# Minibinder mutations against ribosomal protein uS15

A lone phenylalanine stands out among the charged and aliphatic side chains of this largely helical site on bacterial small ribosomal subunit protein uS15.

Target sequence: MYLTAEEKKELFKKHGKSEKDTGSTEGQIALFTQRIEHLSKHLKTNQKDFNTERSLVKLVGKRRSLLDYLMKKDILRYRAIVKELGLRK

Starting 89-residue minibinder: SEFDENYDADAVYEEILSLNPTEEDREEAEELANEIKKGRKAIKRAKKNPYASKELLKLFKQDYELLIELLERLRKILKAKLEEEEEEQ

Here is the predicted structure of the unmutated complex.
């Protein structure tokens, strides 16, 4: 059984992630998680940095929206990214 | 941490309006109150979803608690500022 490059590409699309898609949803969730952790630590010692606070609030909302979307629409992708984030502790 | 399902972000926002906020502080309080309410809804939705992971629920609860902490800090700052202004009169 021999798969061409195009057949492999179709299988990845069929099973949830394409090369184009991996940089948008799951990548954004991971990036926002890293930024949220960084900004949260920063605010513990810089409590009056309101520009950082506003950025943190927006990032929290964006990550929540992406995760809620995946949970509703693509449960397998949702479970994969949440497990990956939990393992990074 | 404990999930406060009954936290009334609207009531806290209304209290902040009575504390003579600047327009910038009012806008921040409104944004925080809205994000707290969205976070509560996301937690409730995740609790009802049999595929929602324990890690997702923990993440959403941490975000929710953070947003509440920020709104409560704003309330305390405005309350202290108003008390100082009344003492000067």
């Amino acid at each position: 059984m021999y798969l061409t490059a195009e057949e492999k590409k179709e299988l990845f699309k069929k099973h949830g992630k394409s090369e184009k898609d991996t940089g948008s949803t799951e990548g954004q969730i991971a990036l926002f998680t890293q930024r949220i952790e960084h900004l949260s630590k920063h605010l513990k010692t810089n409590q009056k940095d309101f520009n950082t606070e506003r950025s943190l609030v927006k990032l929290v909302g964006k990550r929540r929206s992406l995760l809620d979307y995946l949970m509703k629409k693509d449960i397998l992708r949702y479970r994969a990214i949440v497990k990956e984030l939990g393992l990074r502790k | 941490s404990e999930f406060d399902e009954n936290y009334d972000a609207d009531a806290v926002y209304e209290e902040i309006l009575s504390l003579n906020p600047t327009e910038e502080d009012r806008e921040e309080a409104e944004e925080l109150a809205n994000e707290i309410k969205k976070g509560r809804k996301a937690i409730k939705r995740a609790k009802k979803n049999p595929y929602a992971s324990k890690e997702l629920l923990k993440l959403f609860k941490q975000d929710y608690e953070l947003l509440i902490e920020l709104l409560e800090r704003l309330r305390k700052i405005l309350k202290a500022k108003l008390e100082e202004e009344e003492e000067e009169q």

All structures and outcomes here are model predictions, and experiments might show otherwise. Each binder mutant was compared with the baseline, the best design up to that point.

## Helices 2 and 3 and their connecting loop

The binder was changed by E35→D + L59→Q + F60→E, and predicted binding was severely impaired. In the baseline, E35 touched target V57 and formed a salt bridge with target R64, while L59 and F60 covered target R63, R64 and L67. The mutant could not be placed reliably, so the cost of making two nonpolar contacts polar could only be inferred.

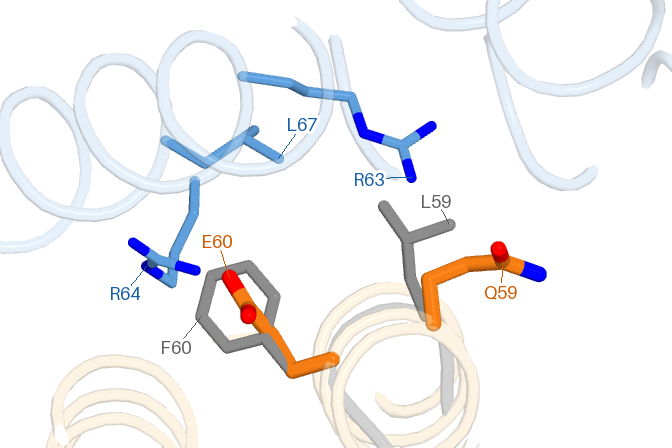
L59→Q + F60→E overlaid on the baseline pose, with old side chains gray, new ones orange and target R63, R64 and L67 blue. Here and below, any dashes link polar atoms that lie close in one sampled model; the description keeps to bonds found in a majority of the models.

Upon E31→D + A42→R + Y51→H, the complex was predicted to form far less readily. The original residues had rested on target V57, R64 and I75, respectively. An arginine beside target R64 may have brought crowding and repulsion, but no dependable pose emerged to show it.

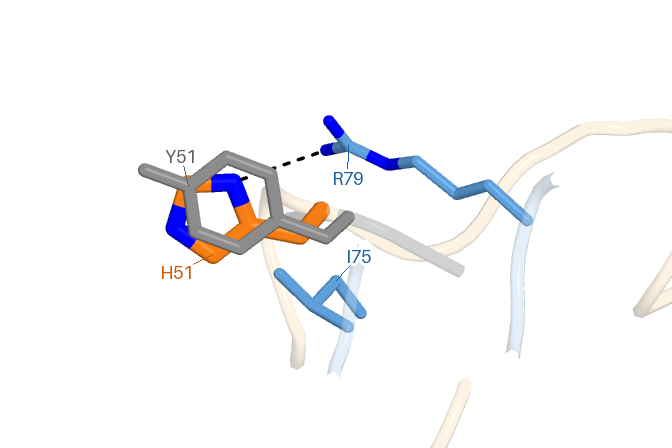
Y51→H with target I75 and R79.

Mutant L67→A + R73→P showed a large loss in computed affinity. Binder L67 had met target V57, and R73 had met target Q47. The new arrangement was uncertain, though alanine plausibly removed packing and proline may have distorted helix 3.

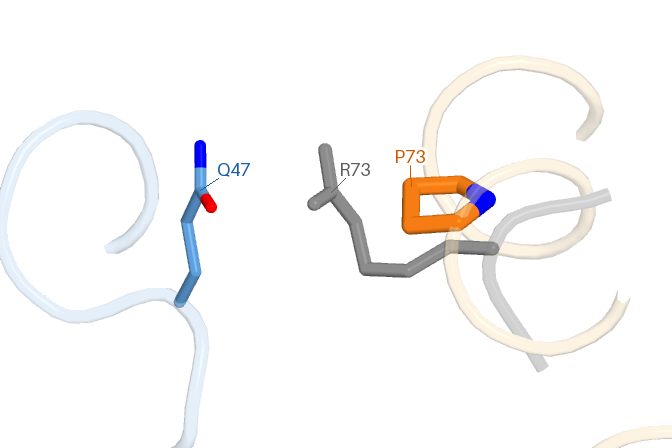
R73→P with target Q47.

With E35→Y + R45→L, what followed for modelled binding was severe impairment. Neither replacement could keep the original salt bridges, from E35 to target R64 and from R45 to target D68. Their loss was a likely cause, although the mutant's position remained unresolved.

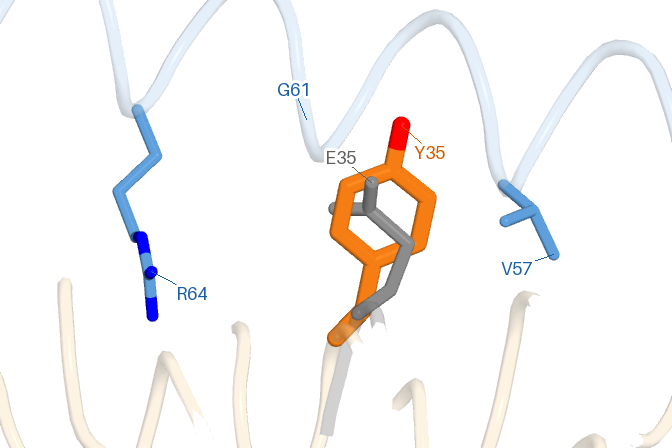
E35→Y with target V57, G61 and R64.

## The patch around target R64 and D68

Upon F60→Y + D63→E, the complex was expected to form much less readily. Tyrosine stayed against target R64 and traded contact with target L67 for a hydrogen bond to target D68. Glutamate kept the aspartate's contacts with target V60 and R63 and added a salt bridge to target R64. These contacts did not explain the drop.

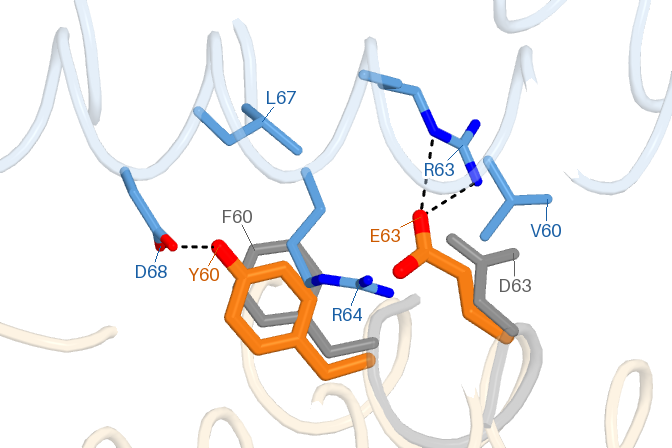
F60→Y + D63→E with target V60, R63, R64, L67 and D68.

Mutant E24→L + F60→Y gained predicted affinity and became the baseline. Y60 again hydrogen-bonded to target D68, and L24 grazed target R54, where E24 had made no lasting contact. The hydroxyl probably suited this charged patch, and the longer acid at binder position 63 became the suspect in the previous mutant, though neither effect was isolated.

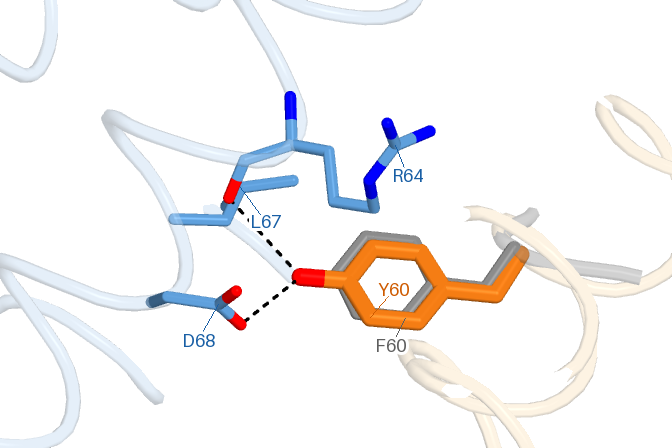
F60→Y with target R64, L67 and D68.

## The face around target E53 and R54

Changing the binder by E31→R + S53→D + E55→V had no net effect on predicted binding, and the baseline stood. R31 still lay against target V57, but replaced a salt bridge to target R54 with a pairing of like charges. D53 lost the serine's backbone hydrogen bond to target Y78. V55 kept target V82 and added target G86, perhaps compensating.

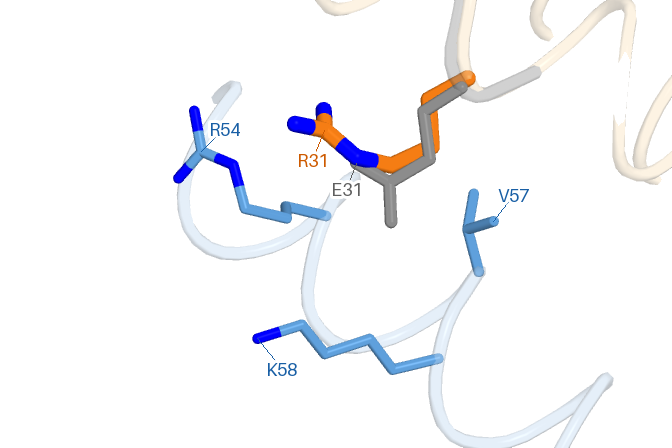
E31→R with target R54, V57 and K58.

Upon R45→K + L70→K, the modelled complex formed far less readily. K45 lost the salt bridge to target D68 despite keeping its charge, suggesting that arginine's reach or shape mattered. K70 touched target E53 as leucine had, while binder R73 and I77 lost contacts with target L43 and K48.

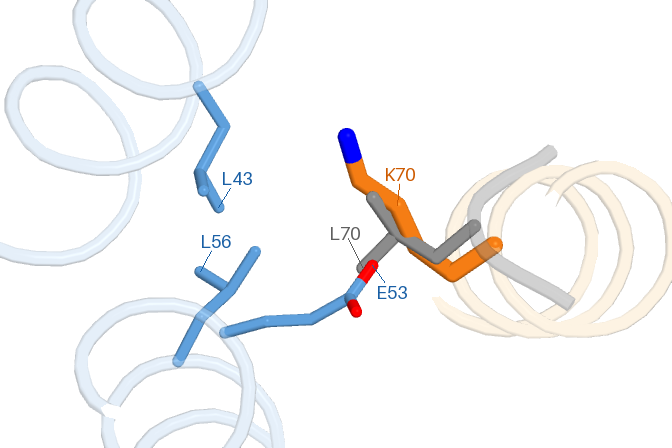
L70→K with target L43, E53 and L56.

Mutant E28→Y + I77→W left computed affinity about the same and was not kept. Y28 replaced a like-charge approach to target E53 with a hydrogen bond and also reached target R54. W77 retained target K48 and added target F50. Binder R73 exchanged its bond to the backbone of target L43 for a salt bridge with target E53. The extra contacts brought no evident benefit.

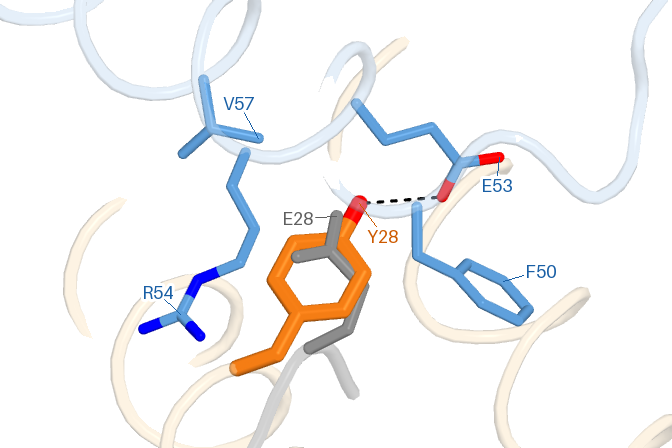
E28→Y with target F50, E53, R54 and V57.

## The two ends of the interface

The binder was changed by A52→Y + L59→W, and predicted binding fell sharply. W59 extended beyond target R63 to target L67, V82 and L85. However, Y52 lost alanine's light contacts with target M71 and Y78, and its loop neighbours let go of target I75 and Y78. The added bulk may have displaced the loop.

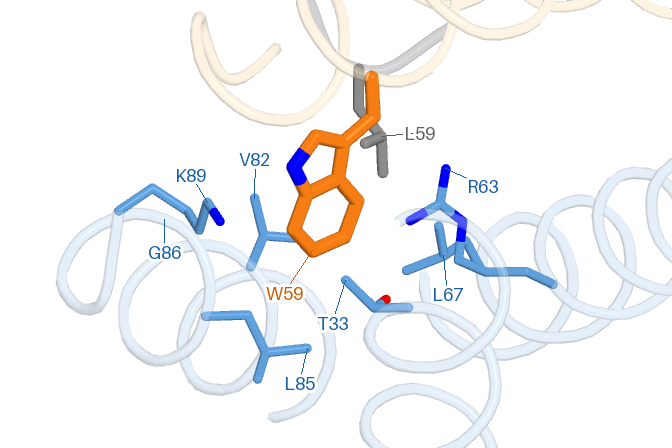
L59→W with nearby target residues, including R63, L67, V82 and L85.

Upon Y51→K + L70→Y, the complex was predicted to form more readily, and both mutations were carried forward. K51 preserved the contact with target I75. Where leucine had met only target E53, Y70 spanned target L43, E53 and L56. The ring's wider nonpolar coverage plausibly outweighed the loss of binder R73's hydrogen bond to the target L43 backbone.

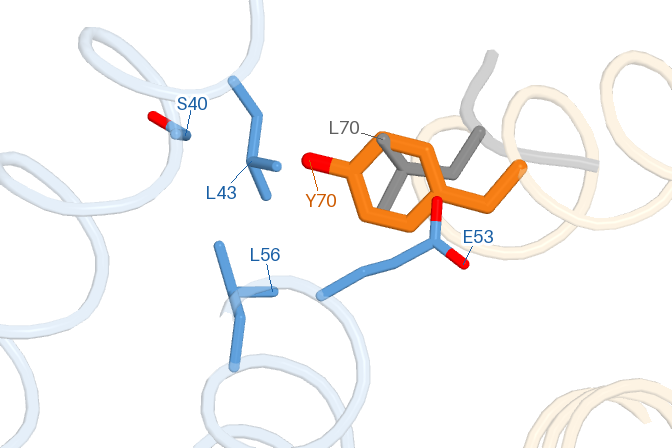
L70→Y with target S40, L43, E53 and L56.

Mutant A9→P + E28→L + L59→M gained computed affinity and became the baseline. L28 removed a negative charge beside target E53 and nestled against target F50, E53 and R54. M59 kept target R63 and added target L67, while position 9 stayed off the interface. Binder E27 and I77 also picked up target R54 and F50, respectively. Better packing was a likely reason, but no single mutation could be credited.

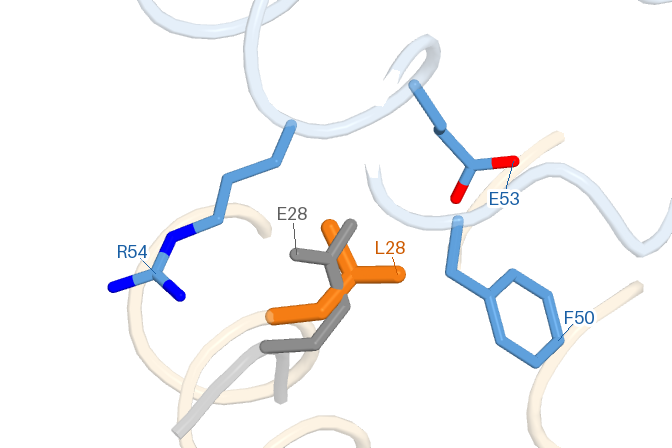
E28→L with target F50, E53 and R54.

## Helix 2 along target R54 and R64

What followed E31→K + A42→M was a large impairment of predicted binding. K31 gave up the salt bridge to target R54 and lay on target V57. Binder E27 lost its bridge to that arginine too, although binder D25 gained one. M42 touched target R64 as alanine had. Since a mutant containing E31→R had been tolerated, bulk at position 42 may have mattered alongside the charge reversal.

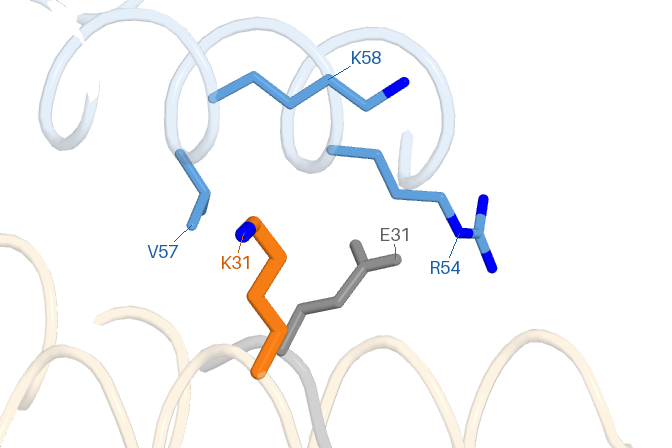
E31→K with target R54, V57 and K58.

## Helix 3 and the adjoining loop

Upon K58→L + M59→I + D63→A, the modelled complex formed about as readily, leaving the baseline in place. L58 removed a positive charge near target K89, and I59 shifted from target R63 and L67 to target V82 and L85. A63 kept target V60 but lost the salt bridge to target R63, which thus seemed dispensable in this combination.

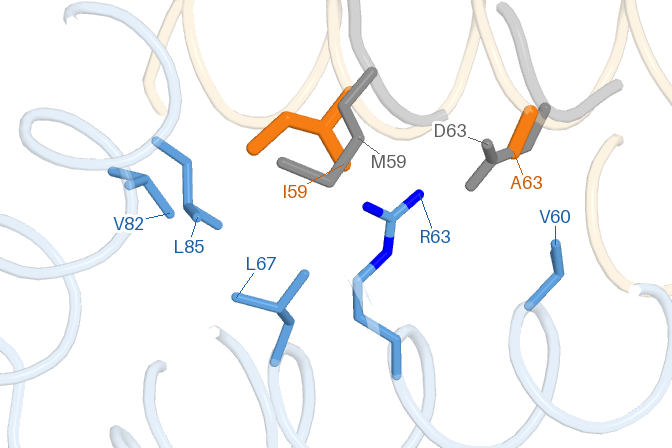
M59→I + D63→A with target V60, R63, L67, V82 and L85.

Mutant N49→K + M59→L showed essentially no change in predicted affinity and was not adopted. Position 49 only brushed target M71 with either residue. Leucine held target R63 but lost target L67, suggesting that methionine's extra contact counted for little.

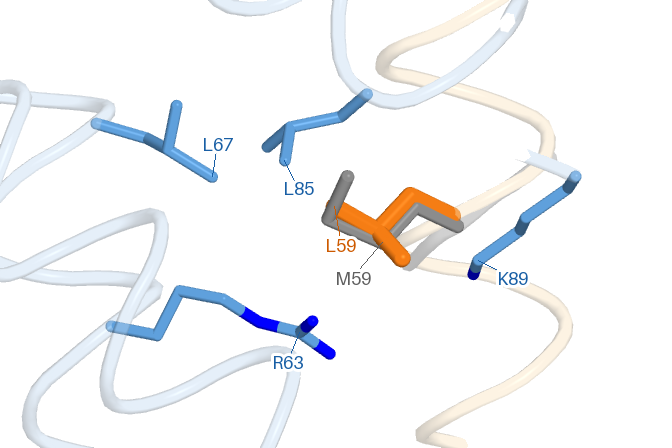
M59→L with target R63, L67, L85 and K89.

The binder was changed by L56→F + Y70→I, and predicted binding was impaired. F56 kept target L67 and Y78 but exchanged target M71 for target V82 and L85, and binder S53 lost a hydrogen bond to target Y78. I70 retained target L43 and E53 without reaching target L56. Either the larger residue near the loop or the missing ring could have been responsible.

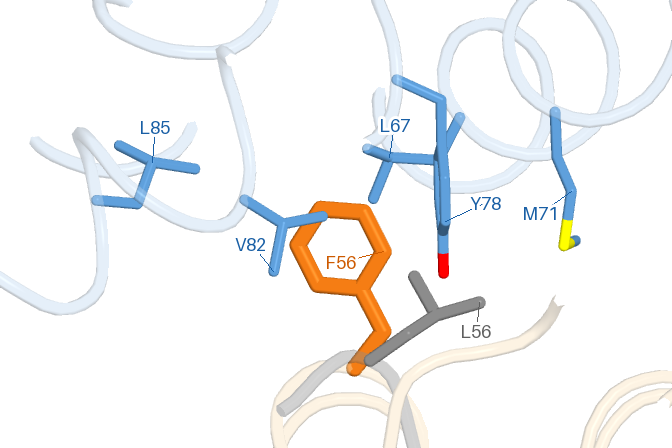
L56→F with target L67, M71, Y78, V82 and L85.

## The whole interface

The best design carried A9→P + E24→L + E28→L + Y51→K + L59→M + F60→Y + L70→Y and was predicted to bind far better than the start.

Final sequence: SEFDENYDPDAVYEEILSLNPTELDRELAEELANEIKKGRKAIKRAKKNPKASKELLKMYKQDYELLIEYLERLRKILKAKLEEEEEEQ

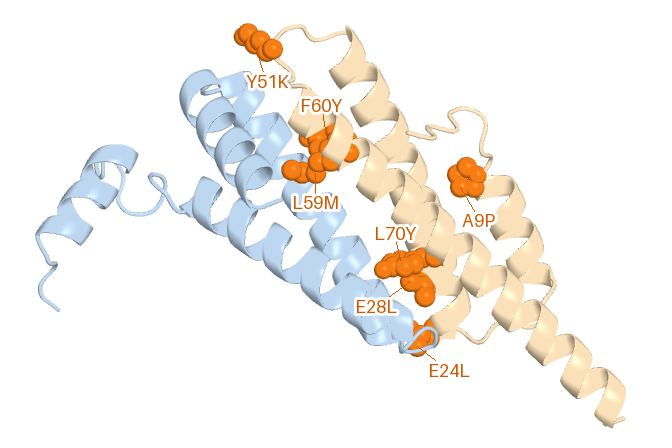
The final complex, with the target pale blue, the binder pale orange and the mutated side chains as orange spheres.

The predictions favored nonpolar packing bordered by complementary charges. Binder L28, L74 and I77 surrounded target F50, binder L32 and L67 covered target V57, and binder L56 and M59 met target L67. Tyrosines featured at binder position 60, bonding to target D68, and at 70, spanning target L43 and L56. Binder glutamates 27, 31 and 35 paired with target R54 and R64, and binder R45 with target D68.

Because mutations always came in groups, the cautions were inferences. The predictions disfavored mutants that replaced binder R45, enlarged A42, added bulk at positions 52 and 56 or tryptophan at 59, put charges at 60 or 70, or placed proline in helix 3.